The binder covered a patch of beta-hydroxyacyl-ACP dehydratase where a helix lies beside a beta strand, with a histidine- and phenylalanine-bearing loop at one side. This surface offered nonpolar side chains, exposed backbone groups and acidic residues along the helix.

Target sequence: MTVWCKTAEPFANDHPCLAGHFPGNPIVPGTLILDRVIELLEHHLTEFSINEIITAKFMQPLLPEQGFKLRAEVKPGQISFECVVDDQTITAGKLAYIESGSNL

Starting binder, a nanobody: EVQLVESGGGVVQPGRSLRLSCAASGFTKRLYLMHWVRQAPGKGLEWIGNIVTSDFWEYNPSLKSLVTISRDDSTNTLYLQMNSLRAEDTAIYYCARSSIRGSGFIEDLVESASWGKGTLVTVSS

Backbone model:
């Protein structure tokens, strides 16, 4: 079992998705948070290819310019994760992965 | 190939409820979002909402009180429950599937999503 933590860079106030989500009330889409989580995990776990969202829970909104800390635990066939802002979990879930690395 | 088939449309009276279905085939992986989108006659596309899991979903705020999106993973079916229907809810209702890695907004859906052919809902006295 492996546990690690990574600070995620904030989404900028002018990020294209914010104008459409929602006009006059910009909130980072929960699906964009998931995309960032997958990006961070695959970047640091280069032998893993994430291929399924097993569970996900949206608990609190992420505002533009807020960063979050990513905590993850790798288990056989799945990764549990939490996105944390100011010691509060805003998003949590479990992802499935396959090992795609090789000794080339 | 992914195929999406909407059903459950028809003519209903104002104030009634309707449940639409979207049967998905050819794909079972879960890195995709399922969406409902509608298009009223002569209007642009209006995003209704998406769902990733029973606890991870988002709705268009202007429609949140009128709609509920759900899914049945065992049958690979997406549902849209609509309540207190009004004449302005007359539209073609589409389901769409997009990658989580591309956002679920209308522009991304048009360019990269898989779409159903739509089901017509007419709300008329």
């Amino acid at each position: 079992m492996t546990v690690w933590c990574k600070t995620a860079e904030p989404f900028a106030n002018d990020h294209p998705c914010l104008a459409g989500h929602f006009p006059g009330n910009p909130i980072v889409p929960g699906t964009l948070i998931l995309d960032r989580v997958i990006e961070l995990l695959e970047h640091h776990l280069t032998e893993f290819s994430i291929n399924e969202i097993i569970t996900a829970k949206f608990m609190q909104p992420l505002l533009p310019e807020q960063g979050f800390k990513l905590r993850a635990e790798v288990k056989p066939g799945q990764i549990s994760f939490e996105c944390v802002v100011d010691d509060q979990t805003i998003t949590a879930g479990k992802l499935a992965y396959i090992e795609s690395g090789s000794n080339l | 190939e992914v195929q999406l088939v909407e059903s459950g449309g028809g003519v209903v009276q104002p104030g009634r409820s309707l449940r639409l279905s979207c049967a998905a085939s050819g794909f079972t992986k879960r890195l995709y979002l399922m969406h409902w989108v509608r298009q009223a006659p002569g209007k642009g596309l209006e995003w209704i909402g998406n769902i990733v899991t029973s606890d991870f979903w988002e709705y268009n705020p202007s429609l949140k009180s009128l709609v509920t999106i759900s899914r049945d993973d065992s049958t690979n079916t997406l549902y849209l429950q609509m309540n207190s229907l009004r004449a302005e809810d007359t539209a073609i209702y589409y389901c769409a599937r997009s990658s989580i890695r591309g956002s679920g907004f209308i522009e991304d859906l048009v360019e990269s999503a898989s779409w159903g052919k739509g089901t017509l809902v007419t709300v008329s006295s």

All structures and outcomes described here were computed, and none was measured in an experiment. Residues are numbered sequentially along each chain, without an antibody scheme. All mutations were in the binder, and each candidate was built from and compared with the working design, the best one up to that point.

## Candidate 1

Thr53Gln and Phe56Val, both in CDR2, left the predicted stability of the complex about unchanged. Thr53 had hydrogen-bonded to the backbone of target Ala56, whereas glutamine only grazed the strand. Phe56 had lain between helix and strand, against target residues including Leu34 and Phe58, and valine found no lasting partner. Binder Glu58 shifted its packing from target Pro29 to Phe58, but the contacts did not explain why the losses cost so little. The starting sequence remained the working design.

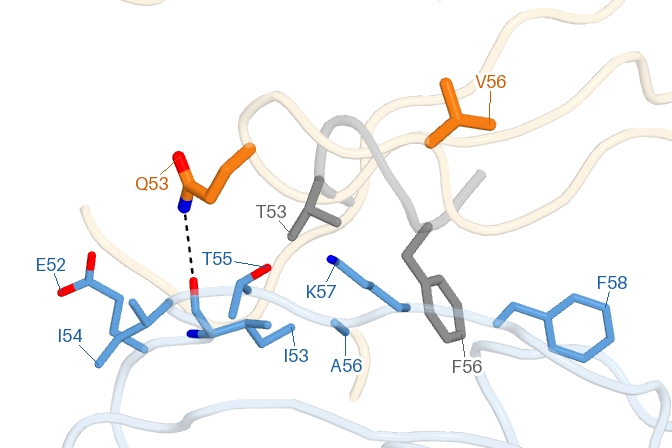
Phe56Val and Thr53Gln beside target Glu52 through Phe58, with old side chains in gray, new ones in orange and target residues in blue. Throughout, dashed lines are the polar contacts of just the one model drawn; the discussion ignores those that don't recur across predictions.

## Candidate 2

Lys29Tyr in CDR1 and Glu58Leu in CDR2 were predicted to destabilize the complex greatly and were dropped. Lys29 had only brushed target Asn51, while Glu58 had rested on target Pro29 and hydrogen-bonded to the backbone of Gly30. Leucine cannot make that bond, a plausible cause, although no reliable model of the new complex emerged.

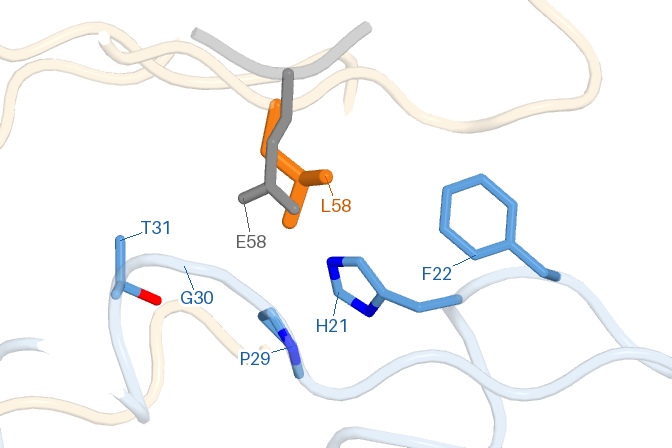
Glu58Leu near target His21, Phe22, Pro29 and Gly30.

## Candidate 3

Phe56Tyr, with Phe105Tyr in CDR3, destabilized the modelled complex, and neither was kept. Phe56 had sat between the target's helix and strand, and Phe105 against target Cys17, His21 and Pro29. An added hydroxyl may have lacked room or a polar partner at either site, but the binder's placement was too uncertain to tell.

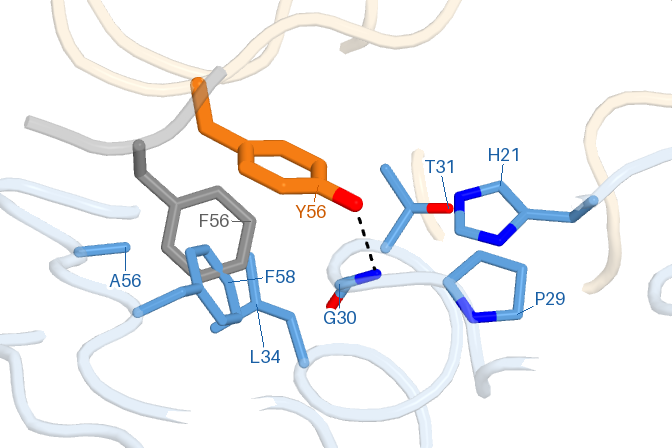
Phe56Tyr among target Gly30, Thr31, Leu34, Ala56 and Phe58.

## Candidate 4

For Asp55Leu with Phe105Ile, the prediction was a strongly destabilized complex, so the working design stood. Asp55 in CDR2 had lain against target Lys57 and made a backbone-to-backbone hydrogen bond with target Phe58. Leucine keeps those backbone groups but removes a negative charge beside the lysine. Without a dependable structure, that loss could not be separated from the change at binder position 105.

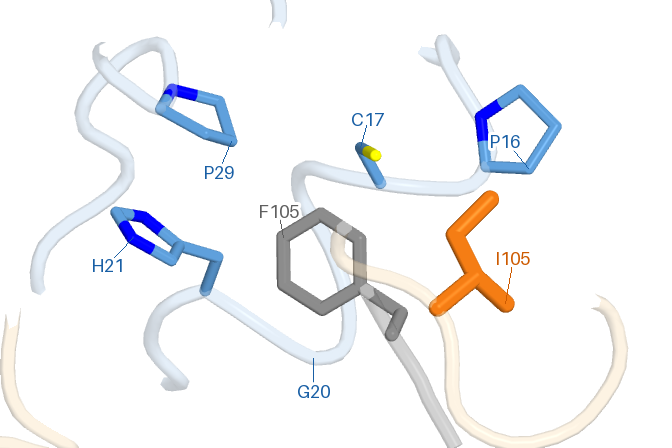
Phe105Ile beside target Pro16, Cys17, His21 and Pro29.

## Candidate 5

Leu31Asn in CDR1 and Arg101Gln in CDR3 were predicted to destabilize the complex severely and were discarded. Leu31 had nestled between target Ile38 and the strand from Ile50 to Ile53. Arg101 had formed salt bridges with target Asp35 and Glu42. The new interface could not be modelled with confidence, but neutral amides would be expected to sacrifice both nonpolar packing and charge pairing.

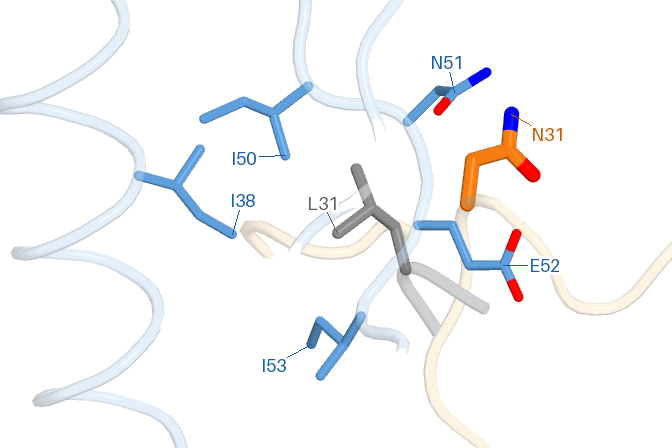
Leu31Asn with target Ile38 and Ile50 through Ile53.

## Candidate 6

The pair Phe56Leu and Phe105Leu was predicted to destabilize the complex and was set aside. Leucine preserved the nonpolar character of the rings that had met target Phe58 and His21, respectively, but lacked their flat faces. Shape may therefore have mattered, though the binder's position was unresolved and valine had been tolerated at position 56 in candidate 1.

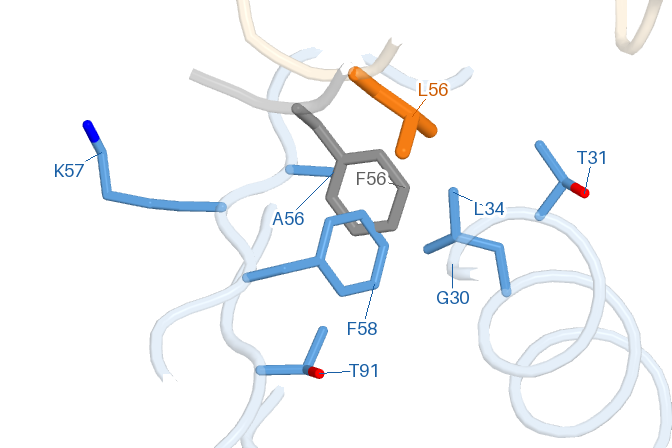
Phe56Leu amid target Thr31, Leu34, Phe58 and Thr91.

## Candidate 7

Ile100Leu and Phe105Thr, both in CDR3, were predicted to stabilize the complex greatly, and this became the working design. Leu100 kept isoleucine's contacts with target Thr31 and Leu34 and also reached Asp35. The smaller Thr105 still touched target Cys17 but withdrew from His21 and Pro29.

Nearby, binder Ser103 gained a hydrogen bond to target Thr31 and binder Glu58 settled against target Phe58, while binder Arg101 lost its contact with target Ile38 and its salt bridge to Glu42. CDR3 may have seated itself better on the helix, although neither mutation was tested alone.

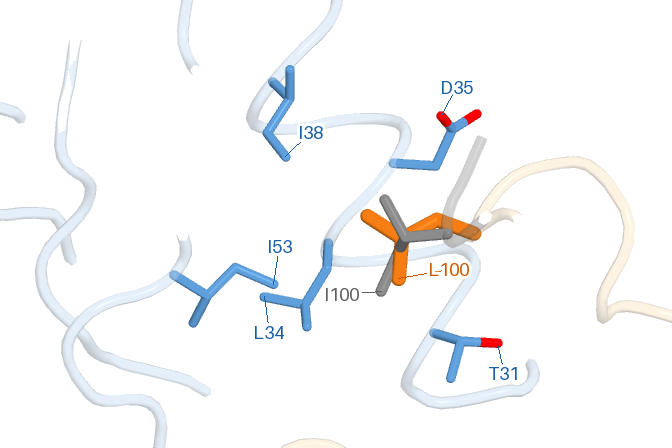
Ile100Leu against target Thr31, Leu34 and Asp35.

## Candidate 8

Glu58Met with Leu100Phe sharply destabilized the predicted complex, leaving candidate 7 in place. Glu58 had been hydrogen-bonding to target His21 and the Gly30 backbone, a role that methionine fills poorly. Phenylalanine may also have been too bulky for leucine's place on the target helix. No trustworthy structure was available to check either idea.

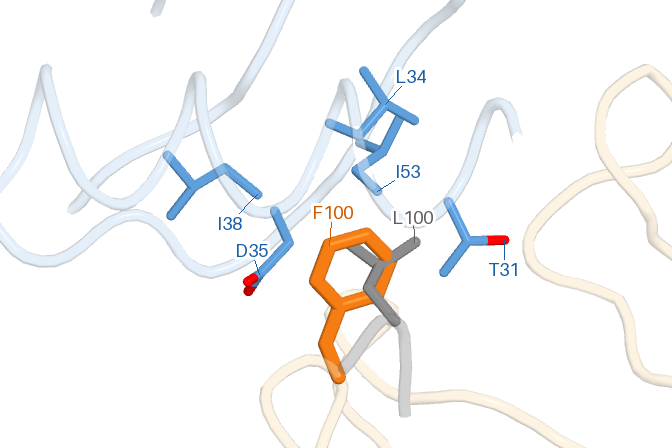
Leu100Phe near target Thr31, Leu34, Asp35 and Ile53.

## Candidate 9

Leu31Ile and the CDR3 mutation Ser99Gly were predicted to destabilize the complex greatly and were not retained. Isoleucine branches closer to the backbone than leucine and may have fitted poorly between target Ile38 and Ile53. Ser99 had no persistent target contact, but glycine could have loosened its loop. The binder could not be placed reliably, so both explanations stayed open.

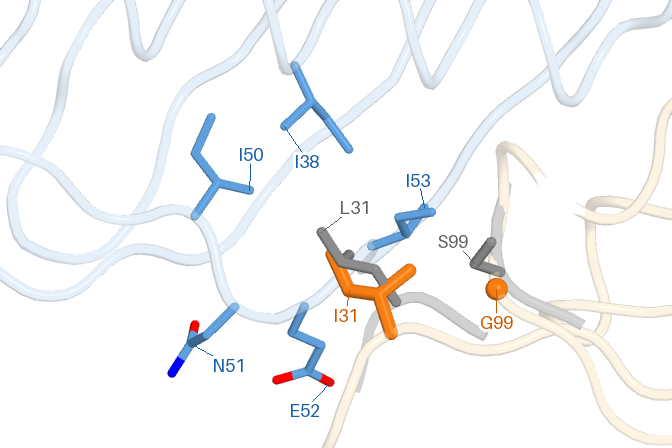
Leu31Ile and Ser99Gly with target Ile38 and Ile50 through Ile53.

## Candidate 10

A large destabilization was predicted for Val52Ile in CDR2 with Ser103Leu in CDR3, and both were dropped. Val52 had touched target Leu34 and Ile53, and Ser103 had hydrogen-bonded to target Thr31. Both mutations added bulk and the second removed a hydroxyl, suggesting crowding or a lost bond, though the resulting arrangement was uncertain.

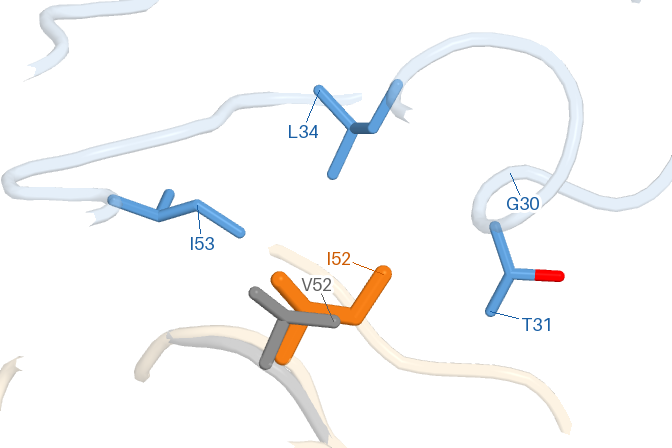
Val52Ile beside target Gly30, Thr31, Leu34 and Ile53.

## Candidate 11

Leu31Tyr and Leu100Gln strongly destabilized the computed complex and went no further. Leu31 had packed against target Ile38 and the strand, and Leu100 against the helix around target Leu34. A large ring and a polar amide were probably poor substitutes on these largely nonpolar surfaces, although the prediction settled on no clear binding geometry.

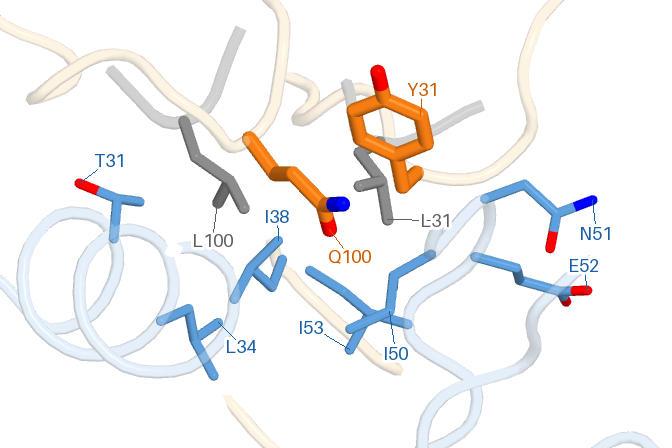
Leu31Tyr and Leu100Gln facing target Thr31, Leu34, Ile38 and Ile53.

## Candidate 12

Arg101Lys and Ser103Phe were predicted to destabilize the complex by a wide margin, so the working design was unchanged. Lysine still touched target Asp35 but, despite its charge, did not reproduce arginine's salt bridge. Phe103 exchanged the hydrogen bond to target Thr31 for packing against Pro29 and Leu32, and binder Leu100 also lost touch with target Thr31. The new nonpolar contact apparently did not repay those losses.

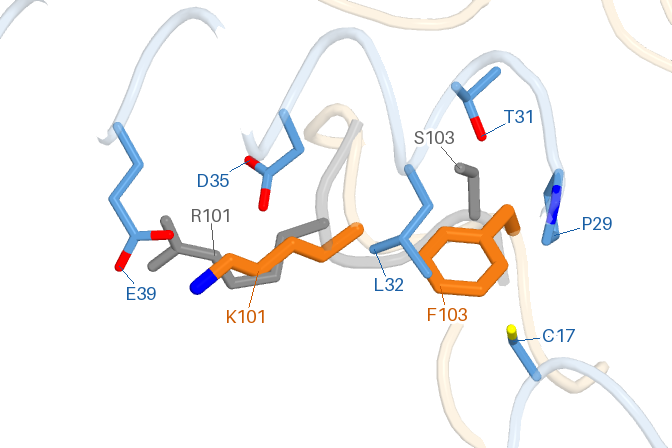
Ser103Phe and Arg101Lys with target Pro29, Thr31, Leu32 and Asp35.

## Candidate 13

With Leu100Pro and Ser103Ala, the modelled complex was greatly destabilized, and the pair was discarded. Proline only skimmed the helix that leucine had packed against, while Ala103 hydrogen-bonded to target Thr31 through its backbone. Binder Arg101 regained target Ile38 and Glu42, but binder Phe56 lost target Thr31 and binder Glu58 lost target Phe58. Proline's short, constrained ring may have both reduced packing and distorted CDR3.

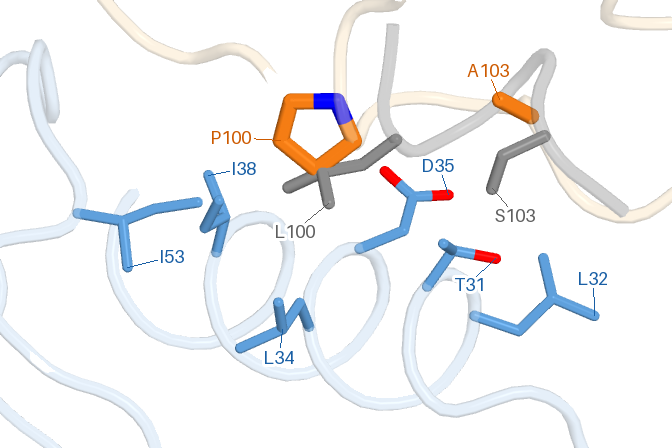
Leu100Pro and Ser103Ala along target Thr31, Leu34, Asp35 and Ile38.

## Candidate 14

Leu31Phe and Ser103Thr were predicted to destabilize the complex severely, and candidate 7 again stood. Phenylalanine may have overfilled leucine's site beside target Ile38. Threonine kept a hydroxyl for target Thr31 but added a methyl group where space may have been limited. The model gave no credible placement from which to distinguish these effects.

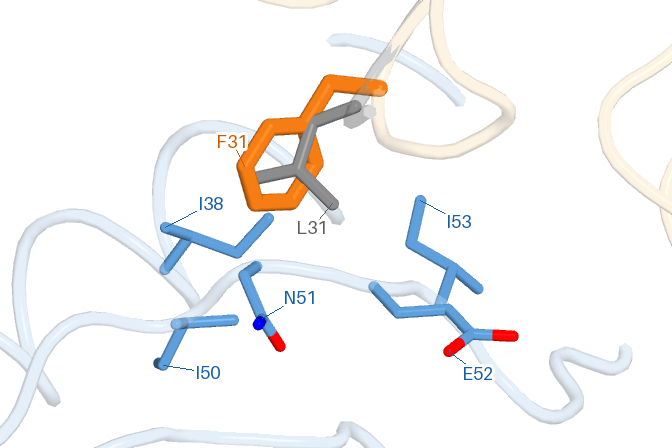
Leu31Phe next to target Ile38 and Ile50 through Ile53.

## Candidate 15

Leu33Val in CDR1 and Ser103Ala were predicted to stabilize the complex, and both entered the working design. Valine maintained leucine's contact with target Thr31, and alanine replaced serine's hydrogen bond to that residue with simple packing. Binder Phe56 lost its contact with the same threonine. Smaller side chains may have eased the fit there, but the contacts offered no clear explanation.

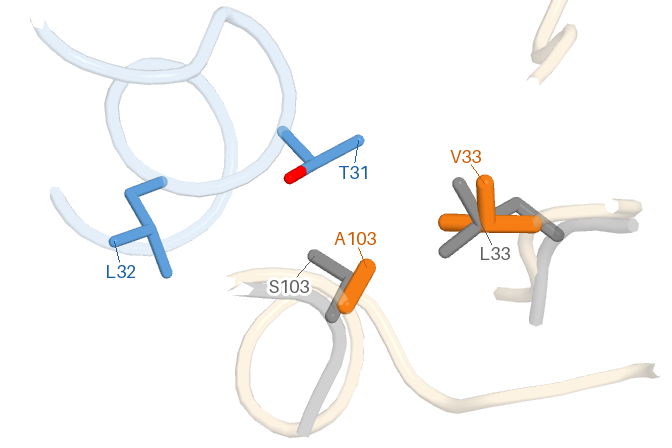
Ser103Ala and Leu33Val around target Thr31 and Leu32.

## Candidate 16

Leu100Ile and Ala103Gly had no appreciable effect on predicted stability, and candidate 15 was retained. Isoleucine held target Thr31, Leu34 and Ile53 but lost Asp35, while glycine left target Thr31 and only grazed Cys17. Binder Arg101 moved its packing from target Asp35 to Ile38. Added contacts from binder Leu31 to target Ile50 and from binder Val52 to target Ile53 may have offset the losses.

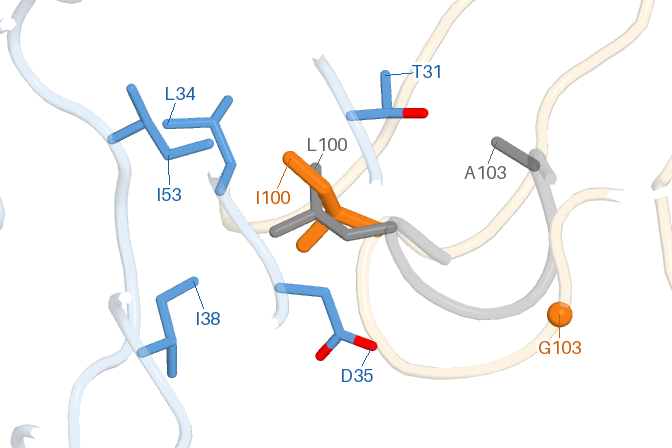
Leu100Ile and Ala103Gly near target Thr31, Leu34, Asp35 and Ile53.

## Candidate 17

Ser54Asp in CDR2 and Ala103Ser stabilized the predicted complex and were carried forward. Ser103 restored the hydrogen bond to target Thr31, and binder Phe56 regained its contact with that residue. Neither serine nor aspartate at position 54 touched the target steadily, so any contribution there was presumably indirect, through loop shape or charge.

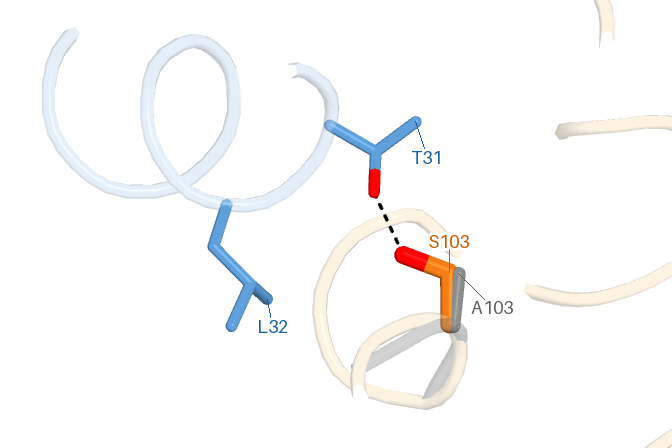
Ala103Ser beside target Thr31 and Leu32.

## The resulting design

Candidate 17 was the best overall, with a complex predicted to be far more stable than the starting one. It carried Leu33Val, Ser54Asp, Ile100Leu and Phe105Thr, and its interface was modelled with confidence.

Final sequence: EVQLVESGGGVVQPGRSLRLSCAASGFTKRLYVMHWVRQAPGKGLEWIGNIVTDDFWEYNPSLKSLVTISRDDSTNTLYLQMNSLRAEDTAIYYCARSSLRGSGTIEDLVESASWGKGTLVTVSS

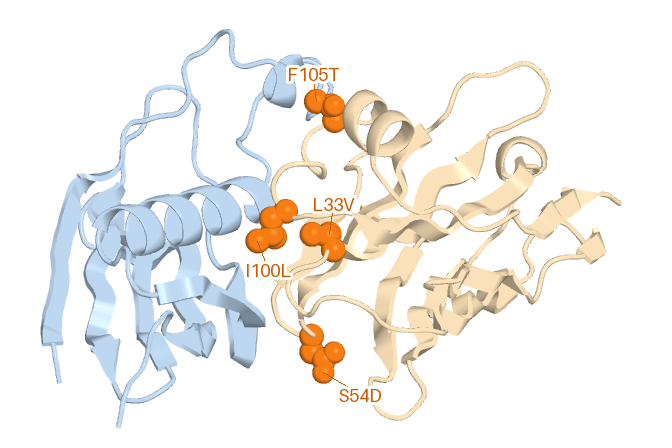
The whole final complex, with the target in pale blue, the binder in pale orange and the side chains that differ from the start as orange spheres.

## What the target wanted

Because mutations came in pairs, preferences at single positions remained inferences. The predictions favored medium-sized aliphatic side chains over the target's helix and strand: leucine at binder position 31, valine at 33 and 52, and leucine or isoleucine at 100. Binder Phe56 spanned helix and strand, although one candidate did about as well without it. The binder's framework residues Trp47 and Pro61 covered target Phe22 and were never varied.

Around this packing, the predictions favored specific polar partners. Binder Glu58 bonded to target His21 and the Gly30 backbone, binder Arg101 paired with target Asp35, and binder Thr53 and Asp55 bonded to the backbone of the target strand. Binder position 103 suited a small residue facing target Thr31, such as serine or alanine, and the best designs had threonine at 105.

The changes to avoid, as far as the predictions showed, were replacing Leu31, placing an aromatic, polar or proline residue at 100, enlarging 52 or 103, and substituting Asp55, Glu58 or Arg101, even with lysine in place of the arginine.